Sequential substitutions in a 65-residue minibinder directed at the Holliday junction resolvase RuvC

The target was the Holliday junction resolvase RuvC from an unclassified Cloacibacillus.
Target sequence: MRKEKEKKMSGKVTIGVDLGAKGGIAVLETATDKRLIVLLAAPAPRDAMELRALGEKLSLYFSEYRCRAYIEHVHAMPRQGVSSMFSFGRSVGIWEGFLGAWGVRCEYVAPQKWQKLTAPMAGLTTKDRSIRFAAAAFPNTPLVPKGARKPSDGIADALCIAYYGAKTREAAEQEAAK
Starting binder sequence: GDEKLEKIAKKLKGMDPEDAEIIMRVFKEAMEAVDENDDDESPDEAAAAIDEVLEDLLFLMEFIS

Modelled complex:
């Protein structure tokens, strides 16, 4: 039996997270007419104050929308440095702690899965695929952070991950409704 | 080739307008990227690059539809 309370909510919110200090977060709303609305696209918080500010910006969405987060699954590579592995582990812990405290379910996605969305840009170096895809898919969303001169890979990757998550949620709902 | 382009056109007609608009922008950007890299490419290399874009676009369309 469907919950009557869920019929009163405005829509779904999908969060995409690109891990690491140079990563980012993107927040998409799927409206009832299936339009995708970019609510936020920003660099990863640098410290606790920026994380608190992020929570304040998103608190109403966390409390009133059906939220789900998609976090890139990262695992150690044979030649990856100890400092890099520690930094990614810290990033995962921060995001899981933050989102979990708000009751947001976290899903993990392998890079290979969400990166397939950027495949039409294959005539480019891997470096710019997410930036070009995100610019095409979300043309009104700035990719250059405040004070930066170039688009952020972290913001672009987060947008691609969030887009993957939103479409994955939509497909799962269609399958369950059969 | 021409078969893939016809398949893309058919899929676009069946898509939600918002999704179709995203696909069209992605297609435009992908084709501009091919043009940027085609300085001294042979006709066969250019055709292969275009064919790969069309195949990848069909995958994206299948995923989001």
């Amino acid at each position: 039996m469907r919950k009557e309370k869920e019929k009163k909510m405005s829509g779904k919110v999908t969060i995409g997270v690109d891990l690491g200090a140079k990563g980012g977060i993107a927040v998409l709303e799927t409206a009832t007419d299936k339009r995708l609305i970019v609510l936020l696209a920003a660099p990863a918080p640098r410290d606790a104050m920026e994380l608190r500010a992020l929570g304040e910006k998103l608190s109403l969405y966390f409390s009133e929308y059906r939220c789900r987060a998609y976090i890139e699954h990262v695992h150690a590579m044979p030649r990856q440095g100890v400092s890099s592995m520690f930094s990614f582990g810290r990033s995962v812990g921060i995001w899981e702690g933050f989102l979990g405290a708000w009751g947001v379910r976290c899903e993990y996605v392998a890079p290979q899965k969400w990166q397939k969305l950027t495949a039409p840009m294959a005539g480019l170096t891997t470096k710019d695929r997410s930036i070009r895809f995100a610019a095409a898919a979300f043309p009104n969303t700035p990719l250059v952070p405040k004070g930066a001169r170039k688009p952020s890979d972290g913001i672009a990757d987060a947008l691609c991950i969030a887009y993957y998550g939103a479409k994955t949620r939509e497909a799962a709902e269609q399958e369950a409704a059969k | 080739g021409d078969e893939k382009l016809e398949k893309i056109a058919k899929k676009l007609k069946g898509m939600d307008p918002e999704d179709a608009e995203i696909i069209m922008r992605v297609f435009k950007e992908a084709m501009e990227a091919v043009d940027e890299n085609d300085d001294d490419e042979s006709p066969d290399e250019a055709a292969a690059a275009i064919d790969e874009v069309l195949e990848d676009l069909l995958f994206l369309m299948e995923f989001i539809s």
All structures and binding outcomes described here were computed from predicted interfaces, and none has been measured.

The first candidate carried p.Phe59Asp in the starting design, which served as the first template. Phe59 lay on the binder's third helix and packed against Lys116 of the target. Predicted affinity was higher, and p.Phe59Asp was carried into the template. The new Asp59 held no steady contact with the target, so the contacts do not account for the gain. One possible reason is charge, since an acidic residue should be compatible with a nearby lysine.

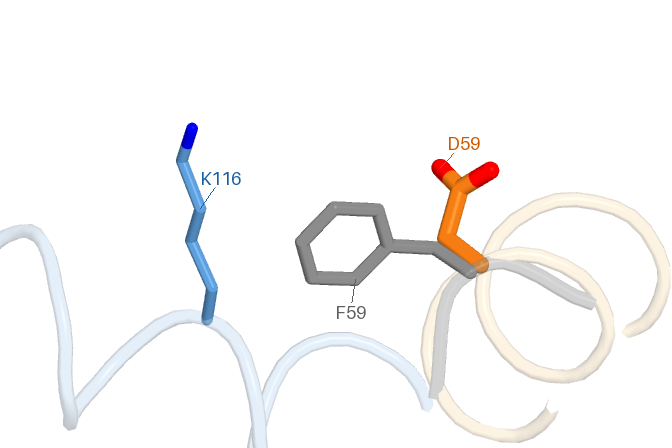
Close-up of p.Phe59Asp, with the old side chain in gray, the new one in orange and the target's Lys116 in blue. Only one of the repeated predictions is pictured each time, with dashes for its possible hydrogen bonds; some don't hold up in repeat predictions, and the text doesn't count them.

The next candidate combined p.Glu18Trp + p.Ile64Gln. On the binder's second helix, Glu18 packed on the target's Arg35 but sat close to the like charge of its Asp33. On the third helix, Ile64 packed on the target's Tyr163 and Lys167. The pair was computed to be unfavorable, and the template was unchanged. Trp18 packed on Asp33 and Arg35 and hydrogen-bonded to the backbone of Asp33, while Gln64 kept only Tyr163, with a hydrogen bond. The loss may reflect a polar side chain replacing a greasy one at position 64, although the two effects cannot be separated.

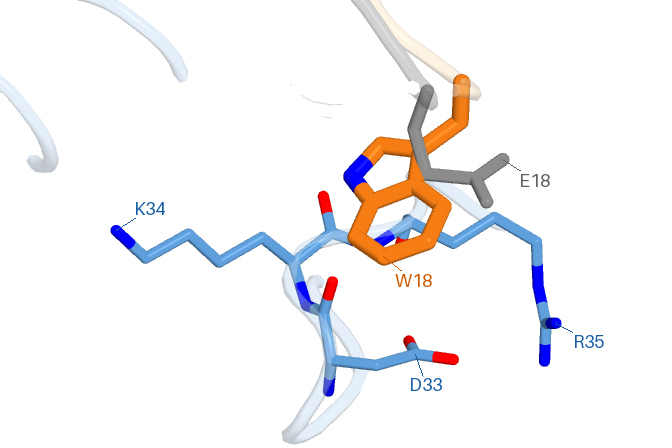
Close-up of p.Glu18Trp with the target's Asp33, Lys34 and Arg35.

The candidate p.Arg25Leu + p.Leu60Phe altered two contact residues. Arg25, on the second helix, hydrogen-bonded to the backbone of the target's Ala136 and Ala137 and packed on Ala136 and Pro139; Leu60, on the third, packed on the target's Leu117. Predicted affinity decreased sharply, and the template stayed in place. The model did not settle on a reliable placement for the binder, so no new contacts could be read. Leucine cannot replace the hydrogen bonds of Arg25, which may have contributed, but the pair does not show which substitution mattered more.

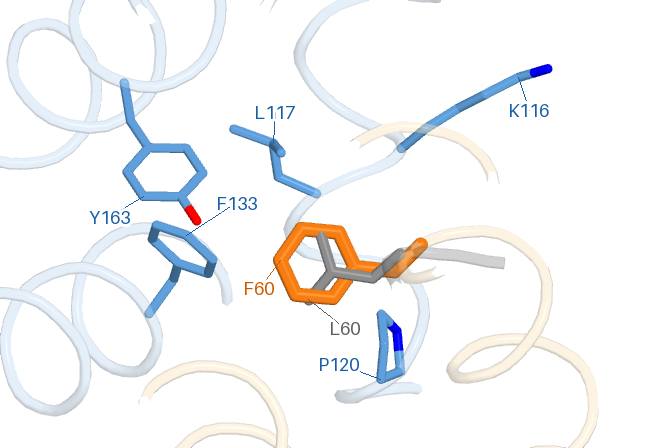
Close-up of p.Leu60Phe with the target's Lys116, Leu117, Pro120, Phe133 and Tyr163.

Two small residues of the second helix were enlarged in p.Val26Phe + p.Ala30Phe. Val26 packed on Pro120, Met121 and Phe133 of the target, and Ala30 on Pro120. The double substitution was predicted to destabilize the complex strongly, and it was not adopted. Phe26 kept all three of its neighbors, whereas Phe30 moved to the target's Leu124. At the edge of the interface, the binder's Ile64 lost its packing on Lys167 and made a backbone hydrogen bond to it instead. Two added rings were probably too bulky for this surface, though either might have been responsible.

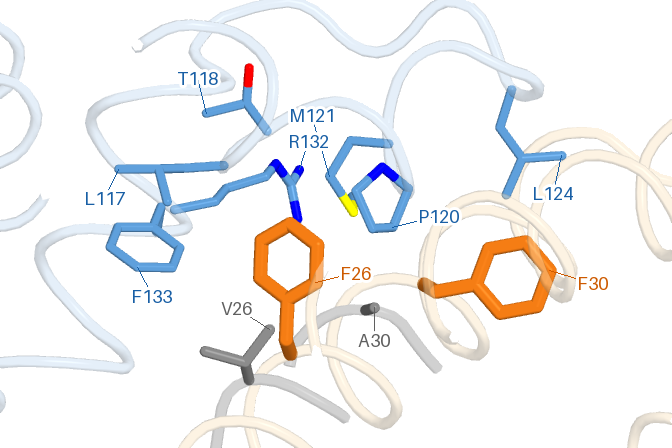
Close-up of p.Val26Phe + p.Ala30Phe with the target's Leu117, Thr118, Pro120, Met121, Leu124, Arg132 and Phe133.

Position 18 was revisited with p.Glu18Asp alone. In the template, Glu18 still packed on the target's Arg35 and lay near the like charge of Asp33. Predicted affinity was essentially unchanged, and Glu18 was retained. Asp18 kept its packing on Arg35 and no longer approached Asp33. The shorter side chain preserved the negative charge beside the arginine, which may be why so little changed.

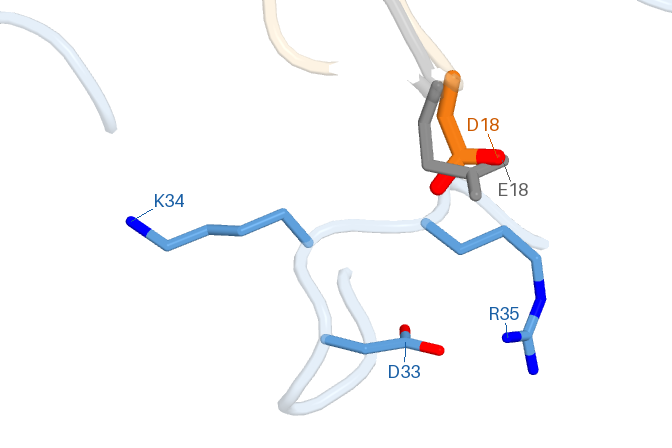
Close-up of p.Glu18Asp with the target's Asp33, Lys34 and Arg35.

The candidate p.Arg25Ile + p.Phe63Tyr returned to Arg25, with its backbone hydrogen bonds to Ala136 and Ala137 of the target, and added Phe63, a third-helix residue packed on the target's Leu117, Tyr164 and Lys167. Predicted affinity was lower, so the template stood. Tyr63 kept the packing of Phe63 and gained hydrogen bonds to the backbone of Tyr164 and to Thr168, while Ile25 kept only its packing on Ala136. The lost polar contacts at position 25 may have outweighed those gained at position 63, but the pair leaves this open.

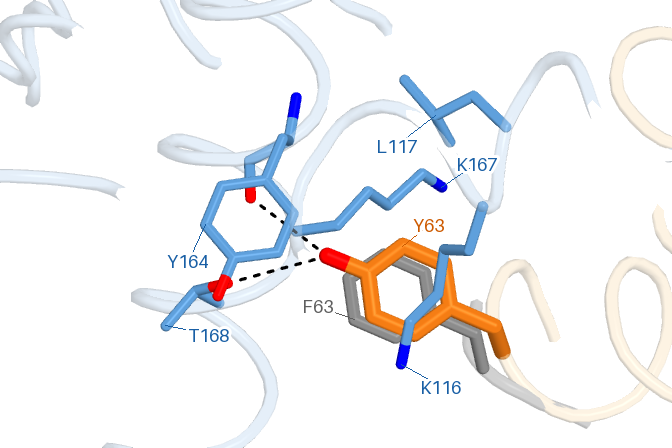
Close-up of p.Phe63Tyr with the target's Lys116, Leu117, Tyr164, Lys167 and Thr168.

Leu60 was next replaced on its own, by p.Leu60His. It had packed on the target's Leu117. The computed affinity was about the same, and Leu60 was kept. His60 reached further, packing on Leu117, Phe133 and Tyr163 and hydrogen-bonding to Tyr163 and to the backbone of Leu117. These additions brought no predicted benefit, perhaps because a polar ring is less at ease than leucine among greasy neighbors.

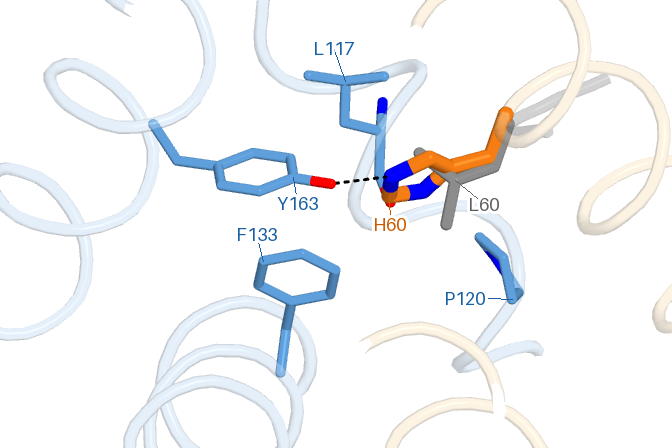
Close-up of p.Leu60His with the target's Leu117, Pro120, Phe133 and Tyr163.

The candidate p.Glu18Gln + p.Ile64Leu changed the residue packed on the target's Arg35 and the one packed on its Tyr163 and Lys167. The combination was computed to be unfavorable, and neither substitution was carried forward. Gln18 still packed on Arg35 and hydrogen-bonded to the backbone of the target's Leu36, and Leu64 kept both contacts of Ile64. With so much retained, the loss of negative charge near Arg35 is one plausible cause, although Leu64 cannot be excluded.

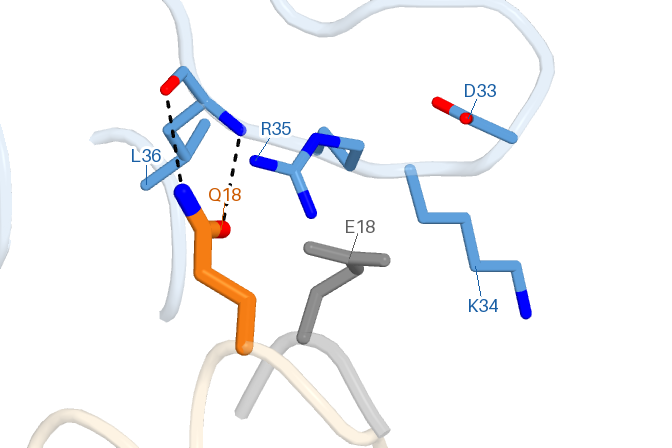
Close-up of p.Glu18Gln with the target's Asp33, Lys34, Arg35 and Leu36.

The candidate p.Glu41Gln changed a loop residue of the binder that had no steady contact with the target. Predicted affinity did not move appreciably, and the template was kept. Gln41 was equally free of steady contact, which fits a position where removing a charge matters little.

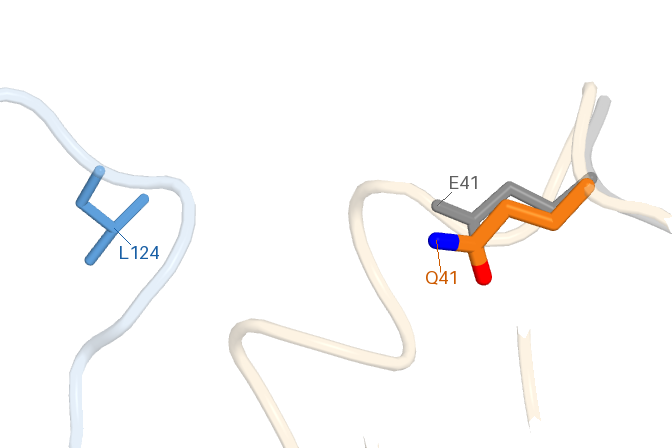
Close-up of p.Glu41Gln with the target's Leu124.

In p.Glu21Lys + p.Leu60Phe, a second-helix residue without steady target contact was changed together with Leu60, which packed on the target's Leu117. Predicted affinity was lower, and the template was retained. Lys21 also lacked a steady contact. Phe60 packed on Leu117, Phe133 and Tyr163, but the binder's Val26 lost its packing on Met121. The larger ring may have disturbed its surroundings, though the charge reversal at position 21 could also have contributed.

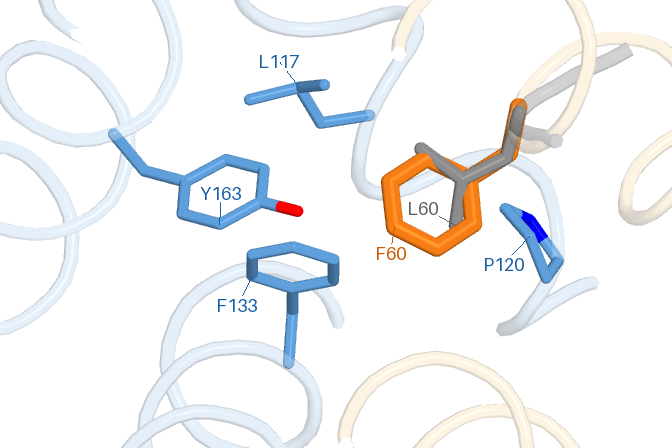
Close-up of p.Leu60Phe with the target's Leu117, Pro120, Phe133 and Tyr163.

The candidate p.Glu21Asn + p.Val34Leu again changed the contact-free Glu21, along with Val34, a second-helix residue that only grazed the target's Leu124. The computed affinity was nearly identical to that of the template, which was left as it was. Neither Asn21 nor Leu34 made a steady contact. Both positions probably lie too far from the main contacts for such modest changes to register.

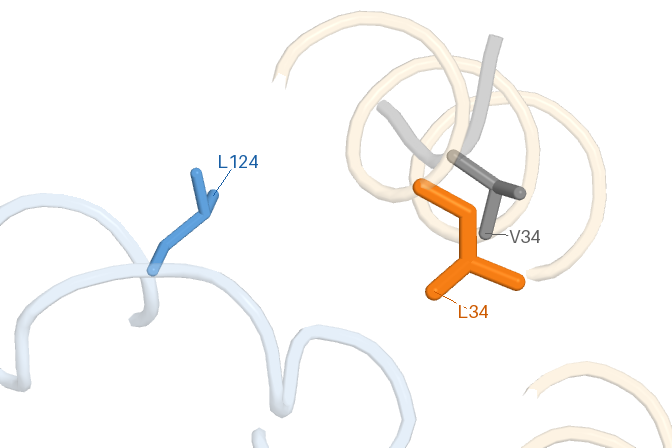
Close-up of p.Val34Leu with the target's Leu124.

The candidate p.Arg25Tyr + p.Phe63Leu replaced the arginine bonded to the backbone of the target's Ala136 and Ala137 and the phenylalanine packed on its Leu117, Tyr164 and Lys167. No clear change in affinity was predicted, and the template was not replaced. Tyr25 packed on Arg132 and Ala136 of the target without the hydrogen bonds, and Leu63 kept Leu117 and Tyr164 but not Lys167. The broad tyrosine ring may have offset part of what the arginine had supplied.

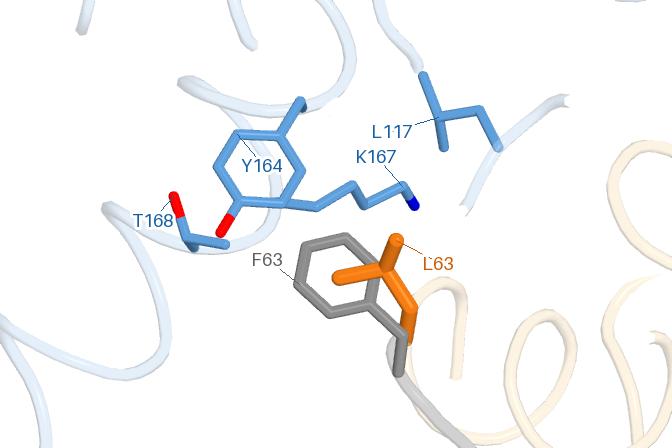
Close-up of p.Phe63Leu with the target's Leu117, Tyr164, Lys167 and Thr168.

Next came p.Glu36Asn + p.Phe63Trp. Glu36, on the second helix, formed a salt bridge with the target's Arg132, while Phe63 packed on Leu117, Tyr164 and Lys167. Predicted affinity was again about level, and the template persisted. Asn36 made no steady contact, so the salt bridge was gone, whereas Trp63 kept every contact of Phe63. One aromatic residue replacing another probably preserved the packing; whether it also masked a cost at position 36 is unknown.

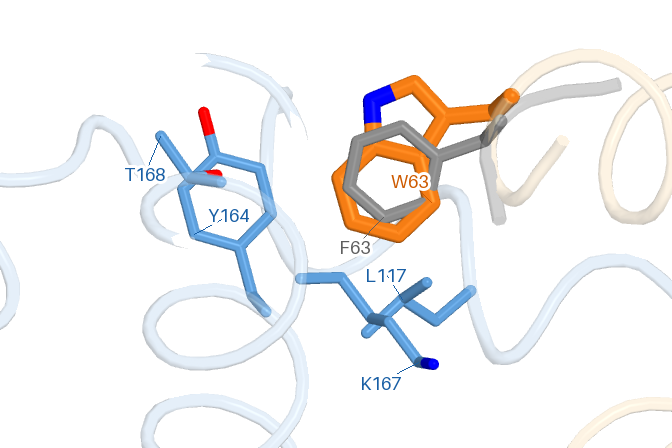
Close-up of p.Phe63Trp with the target's Leu117, Tyr164, Lys167 and Thr168.

The single substitution p.Arg25Glu tested position 25 in isolation. As before, Arg25 hydrogen-bonded to the backbone of the target's Ala136 and Ala137 and packed on Ala136 and Pro139. It was predicted to destabilize the complex, and Arg25 was retained. Glu25 kept only the packing on Ala136. Small packing gains by the binder's Ile22, Ala30 and Leu57 did not compensate. The likeliest reason is the loss of the arginine's hydrogen bonds.

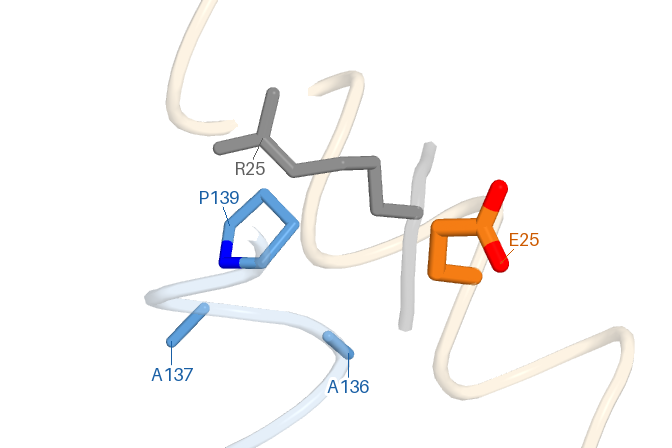
Close-up of p.Arg25Glu with the target's Ala136, Ala137 and Pro139.

The candidate p.Ala33Val + p.Ala49Leu enlarged two alanines. Ala33, on the second helix, made only light contact with Leu124 and Arg132 of the target; Ala49, on the third, made none that was steady. The pair was computed to be favorable, and both substitutions entered the template. Val33 packed on the target's Met121 and Leu124, and Leu49 lightly touched its Ala122. Modest extra greasy surface probably helped, with the clearer new contacts at position 33, but the shares of the two were not separated.

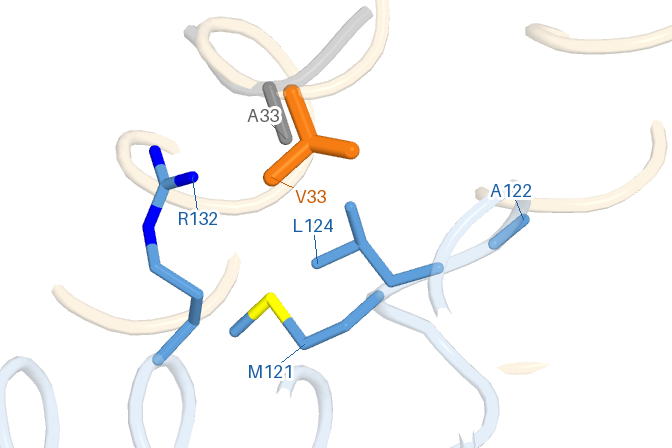
Close-up of p.Ala33Val with the target's Met121, Ala122, Leu124 and Arg132.

On this updated template, p.Asn37Leu + p.Val53Trp was examined. Asn37, on the second helix, lightly touched the target's Ala122 and Gly123, and Val53, on the third, lightly touched Pro120 and Ala122. Predicted affinity dropped steeply, and the template was not altered. Leu37 had no steady contact. Trp53 packed on Pro120 and hydrogen-bonded to its backbone, but the binder's Asp16 lost its salt bridge with the target's Lys34. The bulky tryptophan may have shifted the binder, although Leu37 could have contributed.

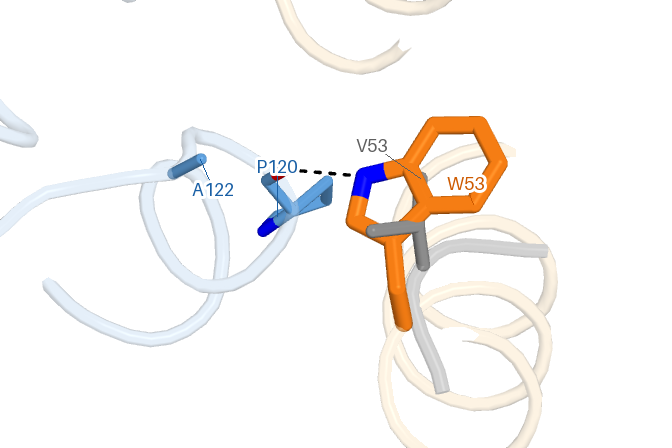
Close-up of p.Val53Trp with the target's Pro120 and Ala122.

The candidate p.Val26Ile + p.Leu60Val exchanged aliphatic residues of similar character. Val26 packed on the target's Met121 and Phe133, and Leu60 on its Leu117. The pair was predicted to destabilize the complex markedly, and the template held. Ile26 packed on Pro120 and Phe133 but not Met121, and Val60 on Leu117 and Pro120. The salt bridge between the binder's Asp16 and the target's Lys34 was lost again. Small differences in size may matter here, yet the contacts do not fully explain so large a drop.

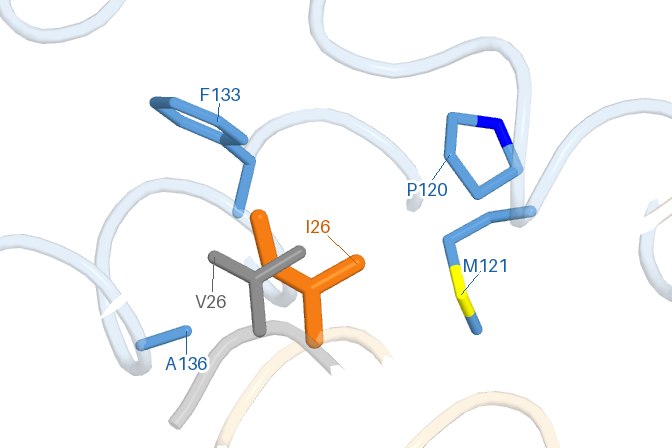
Close-up of p.Val26Ile with the target's Pro120, Met121, Phe133 and Ala136.

The best design overall was therefore the template carrying p.Ala33Val + p.Ala49Leu + p.Phe59Asp, whose predicted affinity was far higher than that of the starting design.
Final binder sequence: GDEKLEKIAKKLKGMDPEDAEIIMRVFKEAMEVVDENDDDESPDEAAALIDEVLEDLLDLMEFIS

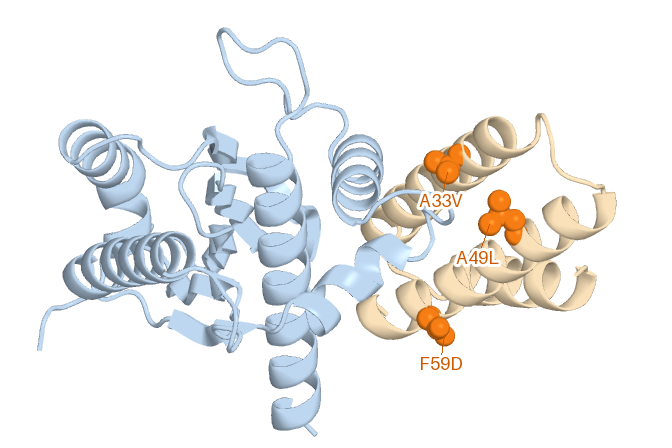
The whole final complex, with the target in pale blue, the binder in pale orange and the side chains that differ from the start as orange spheres.

For this target, the predictions favored a binder with a compact greasy center and charged residues around it. Val26 and Leu60 faced the target's Met121, Phe133 and Leu117. Larger or reshaped aliphatic and aromatic residues there appeared only in pairs that lost affinity, while histidine at position 60 was neutral alone. Position 63 called for a sizeable greasy side chain against Leu117 and Tyr164: tryptophan and leucine were tolerated in pairs. Valine at position 33, tested with Leu49, suited Met121 and Leu124.

Arg25 was best kept for the backbone of Ala136 and Ala137; glutamate was unfavorable alone, and only tyrosine, in a pair, was neutral. An acidic residue was favored at position 18 beside Arg35, and aspartate over phenylalanine at position 59. Asp16, Asp19 and Glu29 paired with the target's Lys34, Lys167 and Arg132 and were never varied, so keeping them is a reasonable default rather than a tested rule. The predictions advised against bulky aromatic residues at positions 26, 30 and 53, with the caution that each was tried only alongside another substitution.